Redesigning a minibinder for an allene oxide cyclase barrel-like protein

The surface this binder covers is a broad face of β-strands and a few loops on a bacterial protein containing an allene oxide cyclase barrel-like domain. Aromatic and aliphatic side chains lie there among glutamines and acidic residues. The binder has 69 residues and three helices. All structures and binding changes described here are computational predictions, not observations.

Target sequence: MRTSHLVATATLALGLVAGTGGTAWAGGVERFTLPDEQFPVDNPCTGASTLLTLTDQQLLVREAEDGNGAFHITQHVAADWHTEDGFSGRFRDNFGVTDADPGTFTDFVLHQQVRFVGRNASGRVAKFRGSYVVRQTPDGPRAQVEFEEATCVGR

Starting binder: MRSFDFKKFFIRRFLASLPVLLSRLDKKSIKNLFIAYRKTLDDEEKEYMEKEVPSMDNDEIKKLLKESE

In silico complex, binder last:
Amino acid sequence: MRTSHLVATATLALGLVAGTGGTAWAGGVERFTLPDEQFPVDNPCTGASTLLTLTDQQLLVREAEDGNGAFHITQHVAADWHTEDGFSGRFRDNFGVTDADPGTFTDFVLHQQVRFVGRNASGRVAKFRGSYVVRQTPDGPRAQVEFEEATCVGR
Amino acid sequence: MRSFDFKKFFIRRFLASLPVLLSRLDKKSIKNLFIAYRKTLDDEEKEYMEKEVPSMDNDEIKKLLKESE
């Protein structure tokens, strides 16, 4: 059973936190493996659609309450990808939400960011990324931003 | 003419993370998060999410959608 309520025994609990990269100390970090995924993408280097496969998806999850009482959830995914048209590389997916009144999600900031970086045998580099950011208050939304970019670099 | 939609992908990534979040947080908090996330979406995106949930093999997520309507 995982519980943050045992913070009073923190020395032993912190010693048992597995796979941490050292950025989060409270609440612990847990690692999960996600199944492979497959979906079409628009390759910026060829201008054509190709089938992308995500493999070896490793998810890190952490939750913590800060000194102001706000609740934080963060998730980081690292994976490999390859395409039928011969590109391969690394994938990153970041998700975060900060909930000012824990468990209610009425006053929060949420972000999602994904990034693909890979290359083919000739050295062309495909980069594509997107982000989604929301600021929500009890009186309504304050900001909602969407961004996406796809570029080809190299020969 | 695009075959890849970042926003729909974000929705799928959010849905795929819910079983992990349910294993770490109480159901009420995850229900509130689901409702809050859904409220950030426009009508087309909400419809996309509603169609994605039934295709998932997860009864708890199906129940979350039904309870959030």

Each candidate is made from the best design so far, the incumbent, and compared with it. Changed residues always belong to the binder, and the partners they contact belong to the target.

1. The first change is Y37F. Tyr37, in helix 2, rests against the target's Leu110 and Gln112 and hydrogen-bonds to the latter. The candidate ranks worse. Phe37 moves to Tyr132 and Val134, the pose shifts, and the binder's N-terminal loop loses its backbone hydrogen bonds to target Asp42. The tyrosine hydroxyl probably helps hold the binder in register.

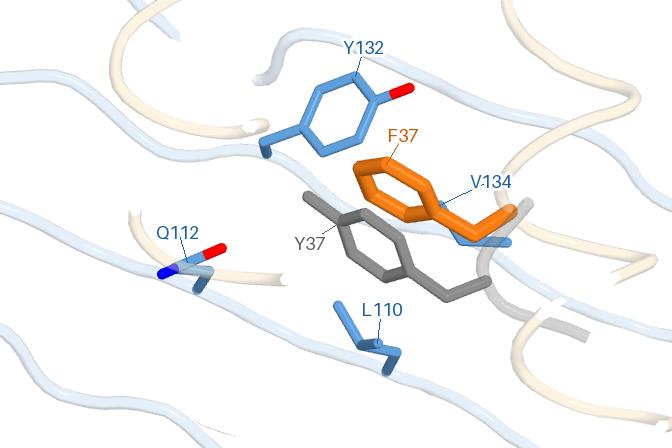
Y37F is shown beside target Leu110, Gln112, Tyr132 and Val134, with the old side chain gray, the new one orange and target residues blue. Here and below, any dashes link polar atoms that lie close in one sampled model; the text follows the consensus of the predictions, so the two can differ.

2. Next comes F9M+R13A+L33K. In helix 1, Phe9 lies against target Phe39, Phe91, Val114 and Phe116, while Arg13 forms salt bridges with Glu37 and Asp93 and a hydrogen bond with Gln57. Leu33, in helix 2, touches Phe105. The candidate is far inferior by the score, and no reliable pose emerges. Losing an aromatic ring, removing salt bridges and placing a charge against a hydrophobic partner could each contribute.

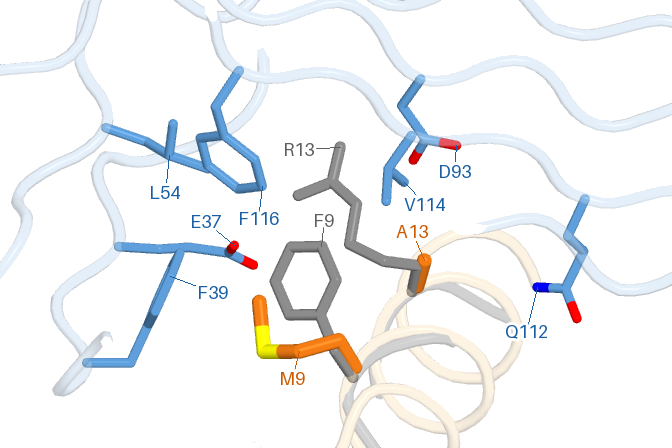
R13A and F9M are overlaid on the earlier pose, near target Glu37, Phe39, Asp93 and Phe116.

3. In S3N+R13A+L21T, Arg13 is again replaced. Ser3, in the N-terminal loop, touches target Pro40 and hydrogen-bonds to Asp42 and Ser49; Leu21, in helix 1, grazes Ile73 and Gln75. This candidate is predicted to bind far worse. The pose shifts, and all three new residues make only marginal contact. Alanine cannot pair with the target's two carboxylates, a plausible cause, though not an isolated one.

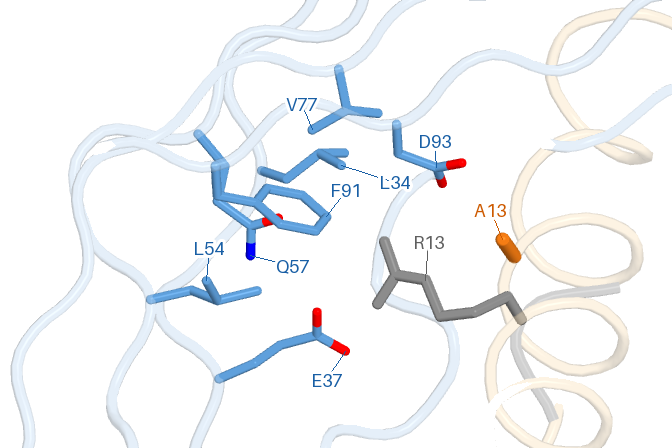
R13A is shown with target Glu37, Gln57, Phe91 and Asp93.

4. P19E replaces a proline in helix 1 that has no steady contact with the target. The candidate ranks better and becomes the incumbent. Glu19 makes no steady contact either, but binder Ser17 now hydrogen-bonds to target Gln75 and touches Phe95, and binder Leu21 settles against Ile73. Proline lacks the backbone NH that a helix uses for hydrogen bonding, so removing it may let these neighbors seat more closely.

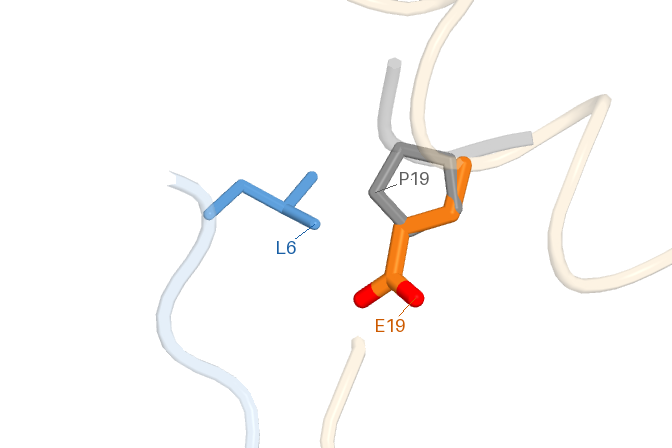
P19E is shown with target Leu6.

5. F10L changes a helix 1 residue whose ring spreads across target Gln112, Gln113, Val114, Gly130, Ser131 and Tyr132. The ranking is about the same, and the incumbent stays. Leu10 keeps the backbone hydrogen bond to Gln112 and still lies against Gln112 and Val114. A smaller hydrophobic group apparently suffices, perhaps helped by new contacts further along the helix.

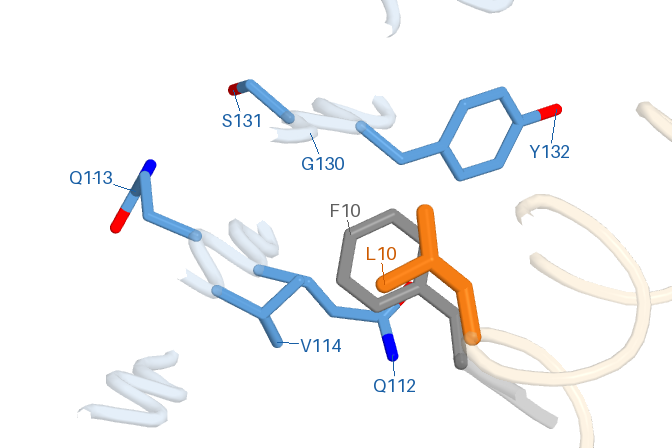
F10L is shown against target Gln112, Val114, Gly130 and Tyr132.

6. K7P+F14I+Y37K alters two helices. Lys7 touches target Tyr132 and forms a salt bridge with Glu146, Phe14 meets Phe95, and Tyr37 contacts Leu110, Gln112 and Tyr132. The candidate ranks far worse and cannot be placed on the target with confidence. Proline may distort helix 1, and the other two changes strip aromatic rings from the interface; their effects cannot be separated.

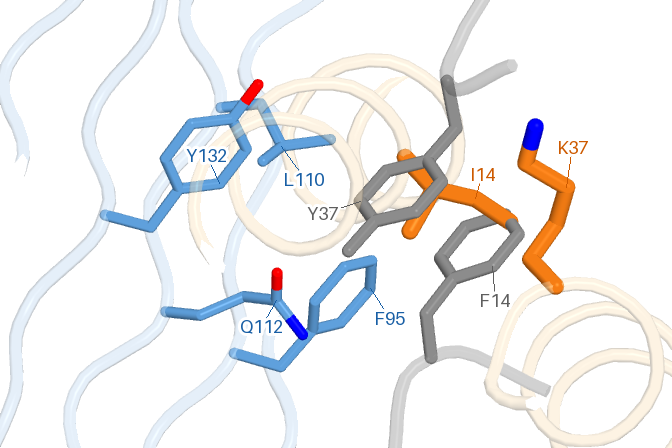
Y37K and F14I are overlaid on the earlier pose, near target Phe95, Leu110, Gln112 and Tyr132.

7. F10D+S17L+L33A replaces Phe10 on the patch around target Val114, Ser17 at Gln75 and Phe95, and Leu33 at Phe105. Predicted binding is far worse, and the pose is unresolved. Since leucine is tolerated at position 10, burying a charge there is a likelier problem than losing the ring, although the other changes may matter as much.

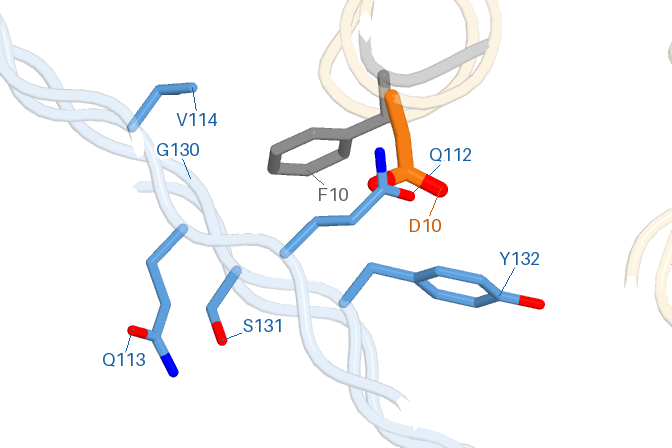
F10D is overlaid on the earlier pose, near target Gln112, Val114 and Tyr132.

8. In A16I+L33I+S55R, only Leu33 starts with a steady partner, target Phe105; Ala16 in helix 1 and Ser55 in helix 3 have none. The candidate is superior by the score, and all three changes join P19E in the incumbent. Ile16 reaches Leu34, Ile33 touches both Phe105 and Phe108, and Arg55 makes no steady contact. Nearby, binder Phe14 trades target Phe95 for Leu110, and binder Val20 moves to Val61 and Gln75. Added hydrophobic packing is a reasonable explanation, but no single change can take the credit.

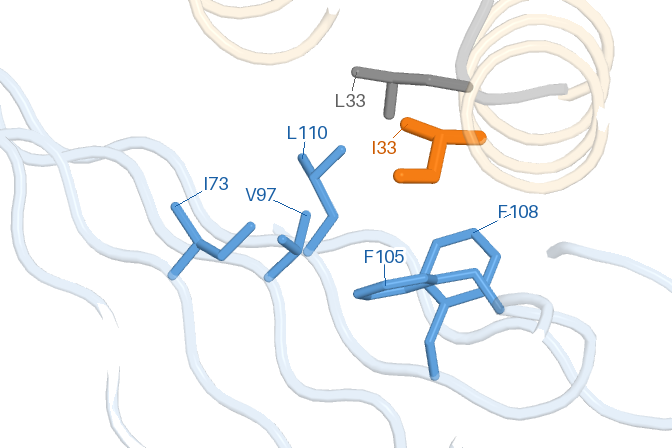
L33I is shown among target Ile73, Val97, Phe105, Phe108 and Leu110.

9. K39E reverses the charge of a helix 2 residue that leans on target Pro141. The candidate ranks level with the incumbent, which is kept. Glu39 only brushes Pro141, suggesting that neither this contact nor the charge counts for much.

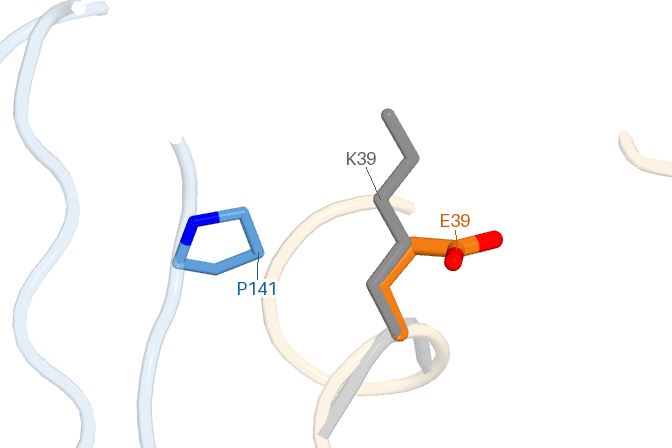
K39E is shown beside target Pro141.

10. R13F+R24E+M56Q changes both Arg13, paired with target Glu37 and Asp93, and Arg24, paired with Glu30 and Glu63. Met56 has no steady partner. The candidate is predicted to bind far worse. Phe13 lies against Val77, Phe91 and Asp93, Glu24 sits near the like-charged Glu30, and Gln56 touches Thr11. Binder Arg12 picks up a salt bridge to Glu37, but this seems a poor substitute for neutralizing both acidic patches.

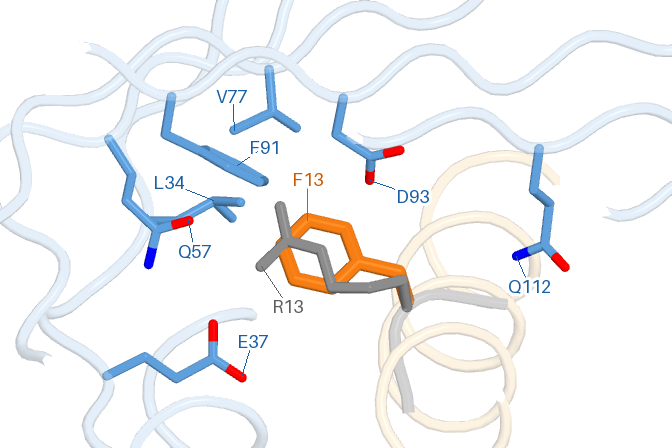
R13F is shown with target Glu37, Val77, Phe91 and Asp93.

11. F6I shrinks a helix 1 side chain that covers target Val114, Phe128, Arg129, Gly130 and Glu148. The score hardly moves, and the incumbent remains. Ile6 keeps only Glu148, so the ring's many contacts appear to be worth less than their extent suggests.

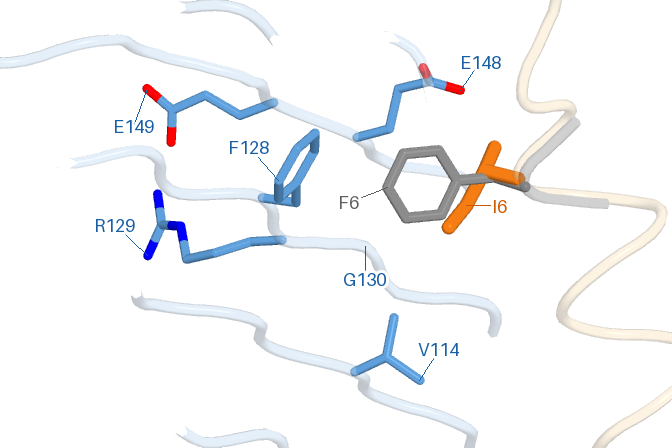
F6I is shown with target Val114, Phe128, Gly130 and Glu148.

12. I35K places a charge at a helix 2 position with no steady partner. Predicted binding is essentially unchanged, and the change is not kept. Lys35 also stays clear of the target, as expected of a position outside the interface.

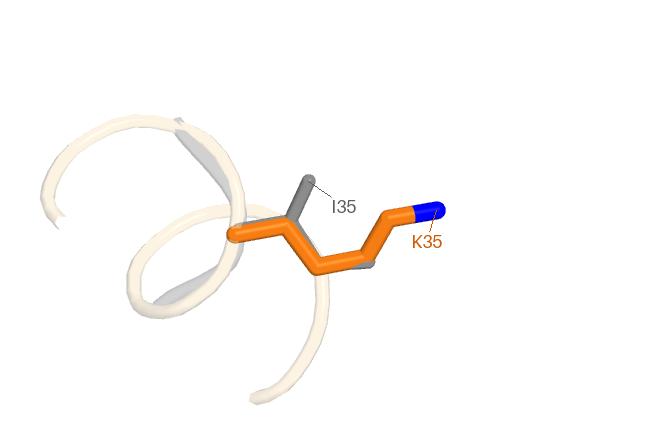
I35K is shown with no target residue close enough to be drawn.

13. N32F replaces the helix 2 asparagine that hydrogen-bonds to the backbone of target Thr104. The candidate ranks far worse. Phe32 lies against Asp99 and Phe105, the pose shifts, and binder Phe4 and Phe10 lose their backbone hydrogen bonds to target Asp42 and Gln112. The ring cannot replace the amide's bond, and its bulk probably pushes the binder out of position.

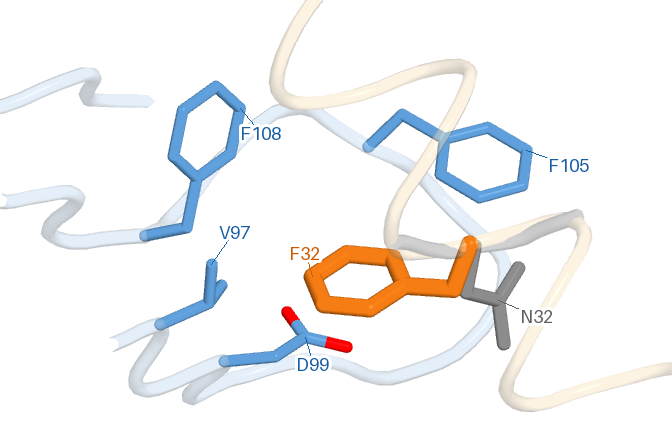
N32F is shown near target Val97, Asp99, Phe105 and Phe108, with the old binder laid onto the new pose.

14. S3Y+S17E+L41Y enlarges three residues: Ser3 at target Asp42 and Ser49, Ser17 at Gln75 and Phe95, and loop residue Leu41, which grazes Tyr132. By the score the candidate is far inferior, with no dependable pose. Crowding at position 17 is one possibility, since leucine there also accompanies a large decline, but neither change is tested alone.

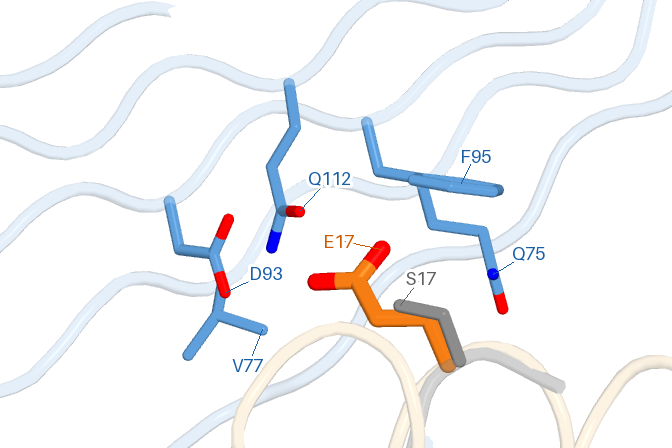
S17E is shown with target Gln75, Val77, Asp93 and Phe95.

15. E52Q neutralizes a helix 3 residue that has no steady partner. The candidate ranks about the same and is set aside. Gln52 gains no lasting contact, so this charge seems unimportant.

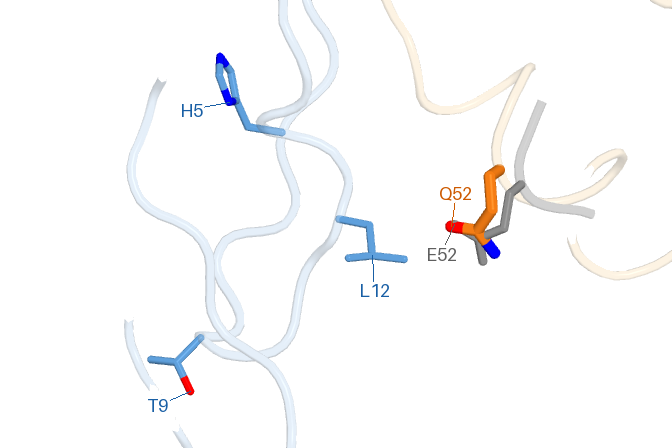
E52Q is shown with target His5, Thr9 and Leu12.

16. S3K+F6I+S23P changes Ser3 at target Asp42 and Ser49, Phe6 around Phe128, and Ser23, which lacks a steady partner. The result is a near tie, leaving the incumbent in place. Lys3 only skims Asp42, Ile6 touches Phe128 and Glu148, and Pro23 grazes Thr23. Ser3's hydrogen bonds thus look dispensable here. Proline is also tolerated near the end of helix 1, where it may disturb little.

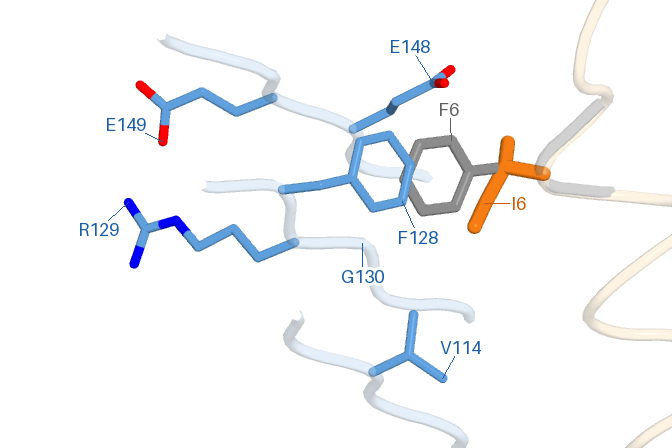
F6I is shown near target Phe128, Arg129, Glu148 and Glu149.

17. S3P+V20N+L25D changes Ser3 along with two hydrophobic residues. Val20, in helix 1, meets target Val61 and Gln75, and Leu25, in the following loop, meets Ile73 and Phe105. The candidate is predicted to bind worse. In a shifted pose, Pro3 is barely in reach of Asp42, Asn20 moves to Leu59, and Asp25 has no steady contact. Polar groups probably suit this largely nonpolar stretch poorly.

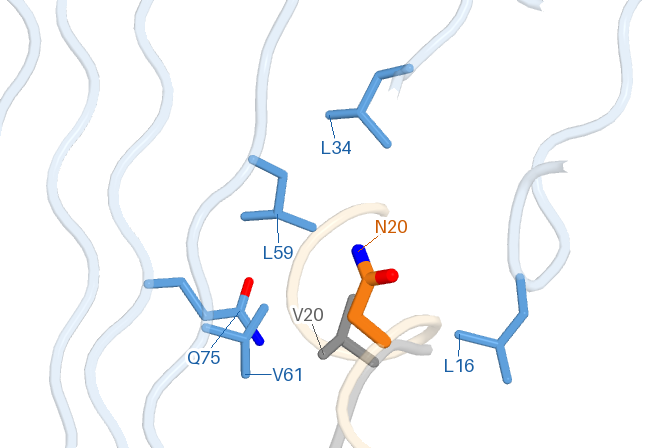
V20N is shown with target Leu34, Leu59, Val61 and Gln75.

18. S3N+V20N+D26W revisits Ser3 and Val20 and replaces loop residue Asp26, which grazes target Gly103. This candidate ranks far worse. Asn3 keeps most of the serine's contacts, Asn20 again moves to Leu59, and Trp26 finds no steady partner. As in the previous candidate, the pose shifts and binder Phe4 loses its backbone bond to target Asp42. The shared V20N is suspect, though the contacts do not explain the larger decline.

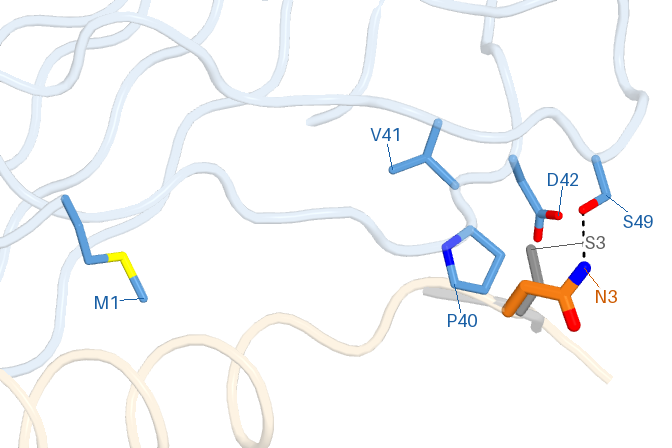
S3N is shown with target Pro40, Val41, Asp42 and Ser49.

19. F6K+F14T+D57E replaces Phe6 around target Val114 and Phe128, Phe14 on Leu110, and Asp57, which has no steady partner. The candidate is inferior by the score. Lys6 turns to Phe147, Thr14 hydrogen-bonds to Gln112, and Glu57 stays clear. The pose shifts, and binder Phe10 loses its backbone bond to Gln112. Given that isoleucine is accepted at position 6, the loss of hydrophobic character at 6, 14 or both is the likely cause.

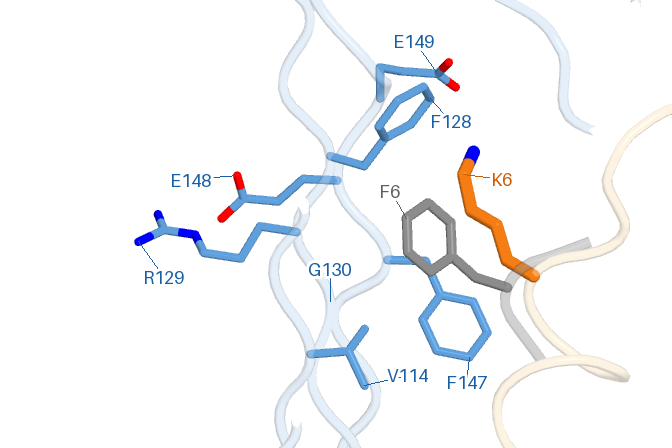
F6K is shown with target Val114, Phe128, Phe147 and Glu148.

The best design overall is candidate 8, which carries A16I+P19E+L33I+S55R. It ranks far better than the starting binder, and its interface is predicted with confidence.

Final binder: MRSFDFKKFFIRRFLISLEVLLSRLDKKSIKNIFIAYRKTLDDEEKEYMEKEVPRMDNDEIKKLLKESE

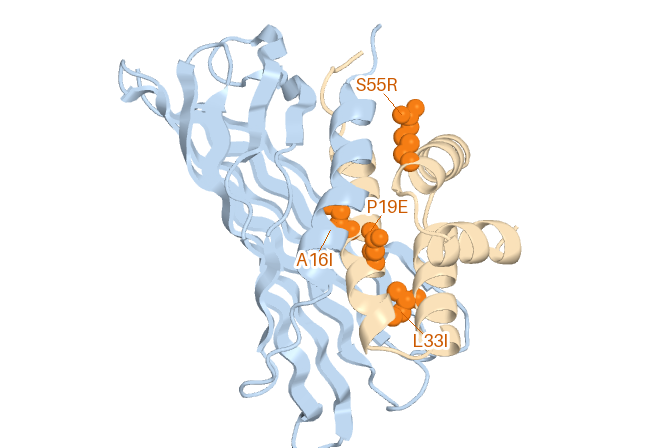
The whole final complex is shown with the target pale blue, the binder pale orange and the side chains that differ from the start as orange spheres.

The predictions favor a binder that lays helix 1 across the target's strands, with no proline at position 19 and with hydrophobic side chains at binder positions 6, 9, 10, 14, 16 and 20. Positions 6 and 10 each accept an aliphatic residue. Arg13 and Arg24 complement the target's Glu37/Asp93 and Glu30/Glu63 pairs, and the small Ser17 fits beside target Gln75. Beyond helix 1, hydrophobic residues at binder positions 25 and 33 suit the patch around target Phe105. Much of this rests on combined changes; the clearest evidence from single changes supports Asn32, bonded to the target's Thr104 backbone, and Tyr37, bonded to its Gln112.

Binder positions 35, 39 and 52 tolerate the changes tried. The predictions disfavor polar or charged groups on the hydrophobic contact face, loss of the two arginines, a bulky ring at position 32 and removal of the hydroxyl at position 37.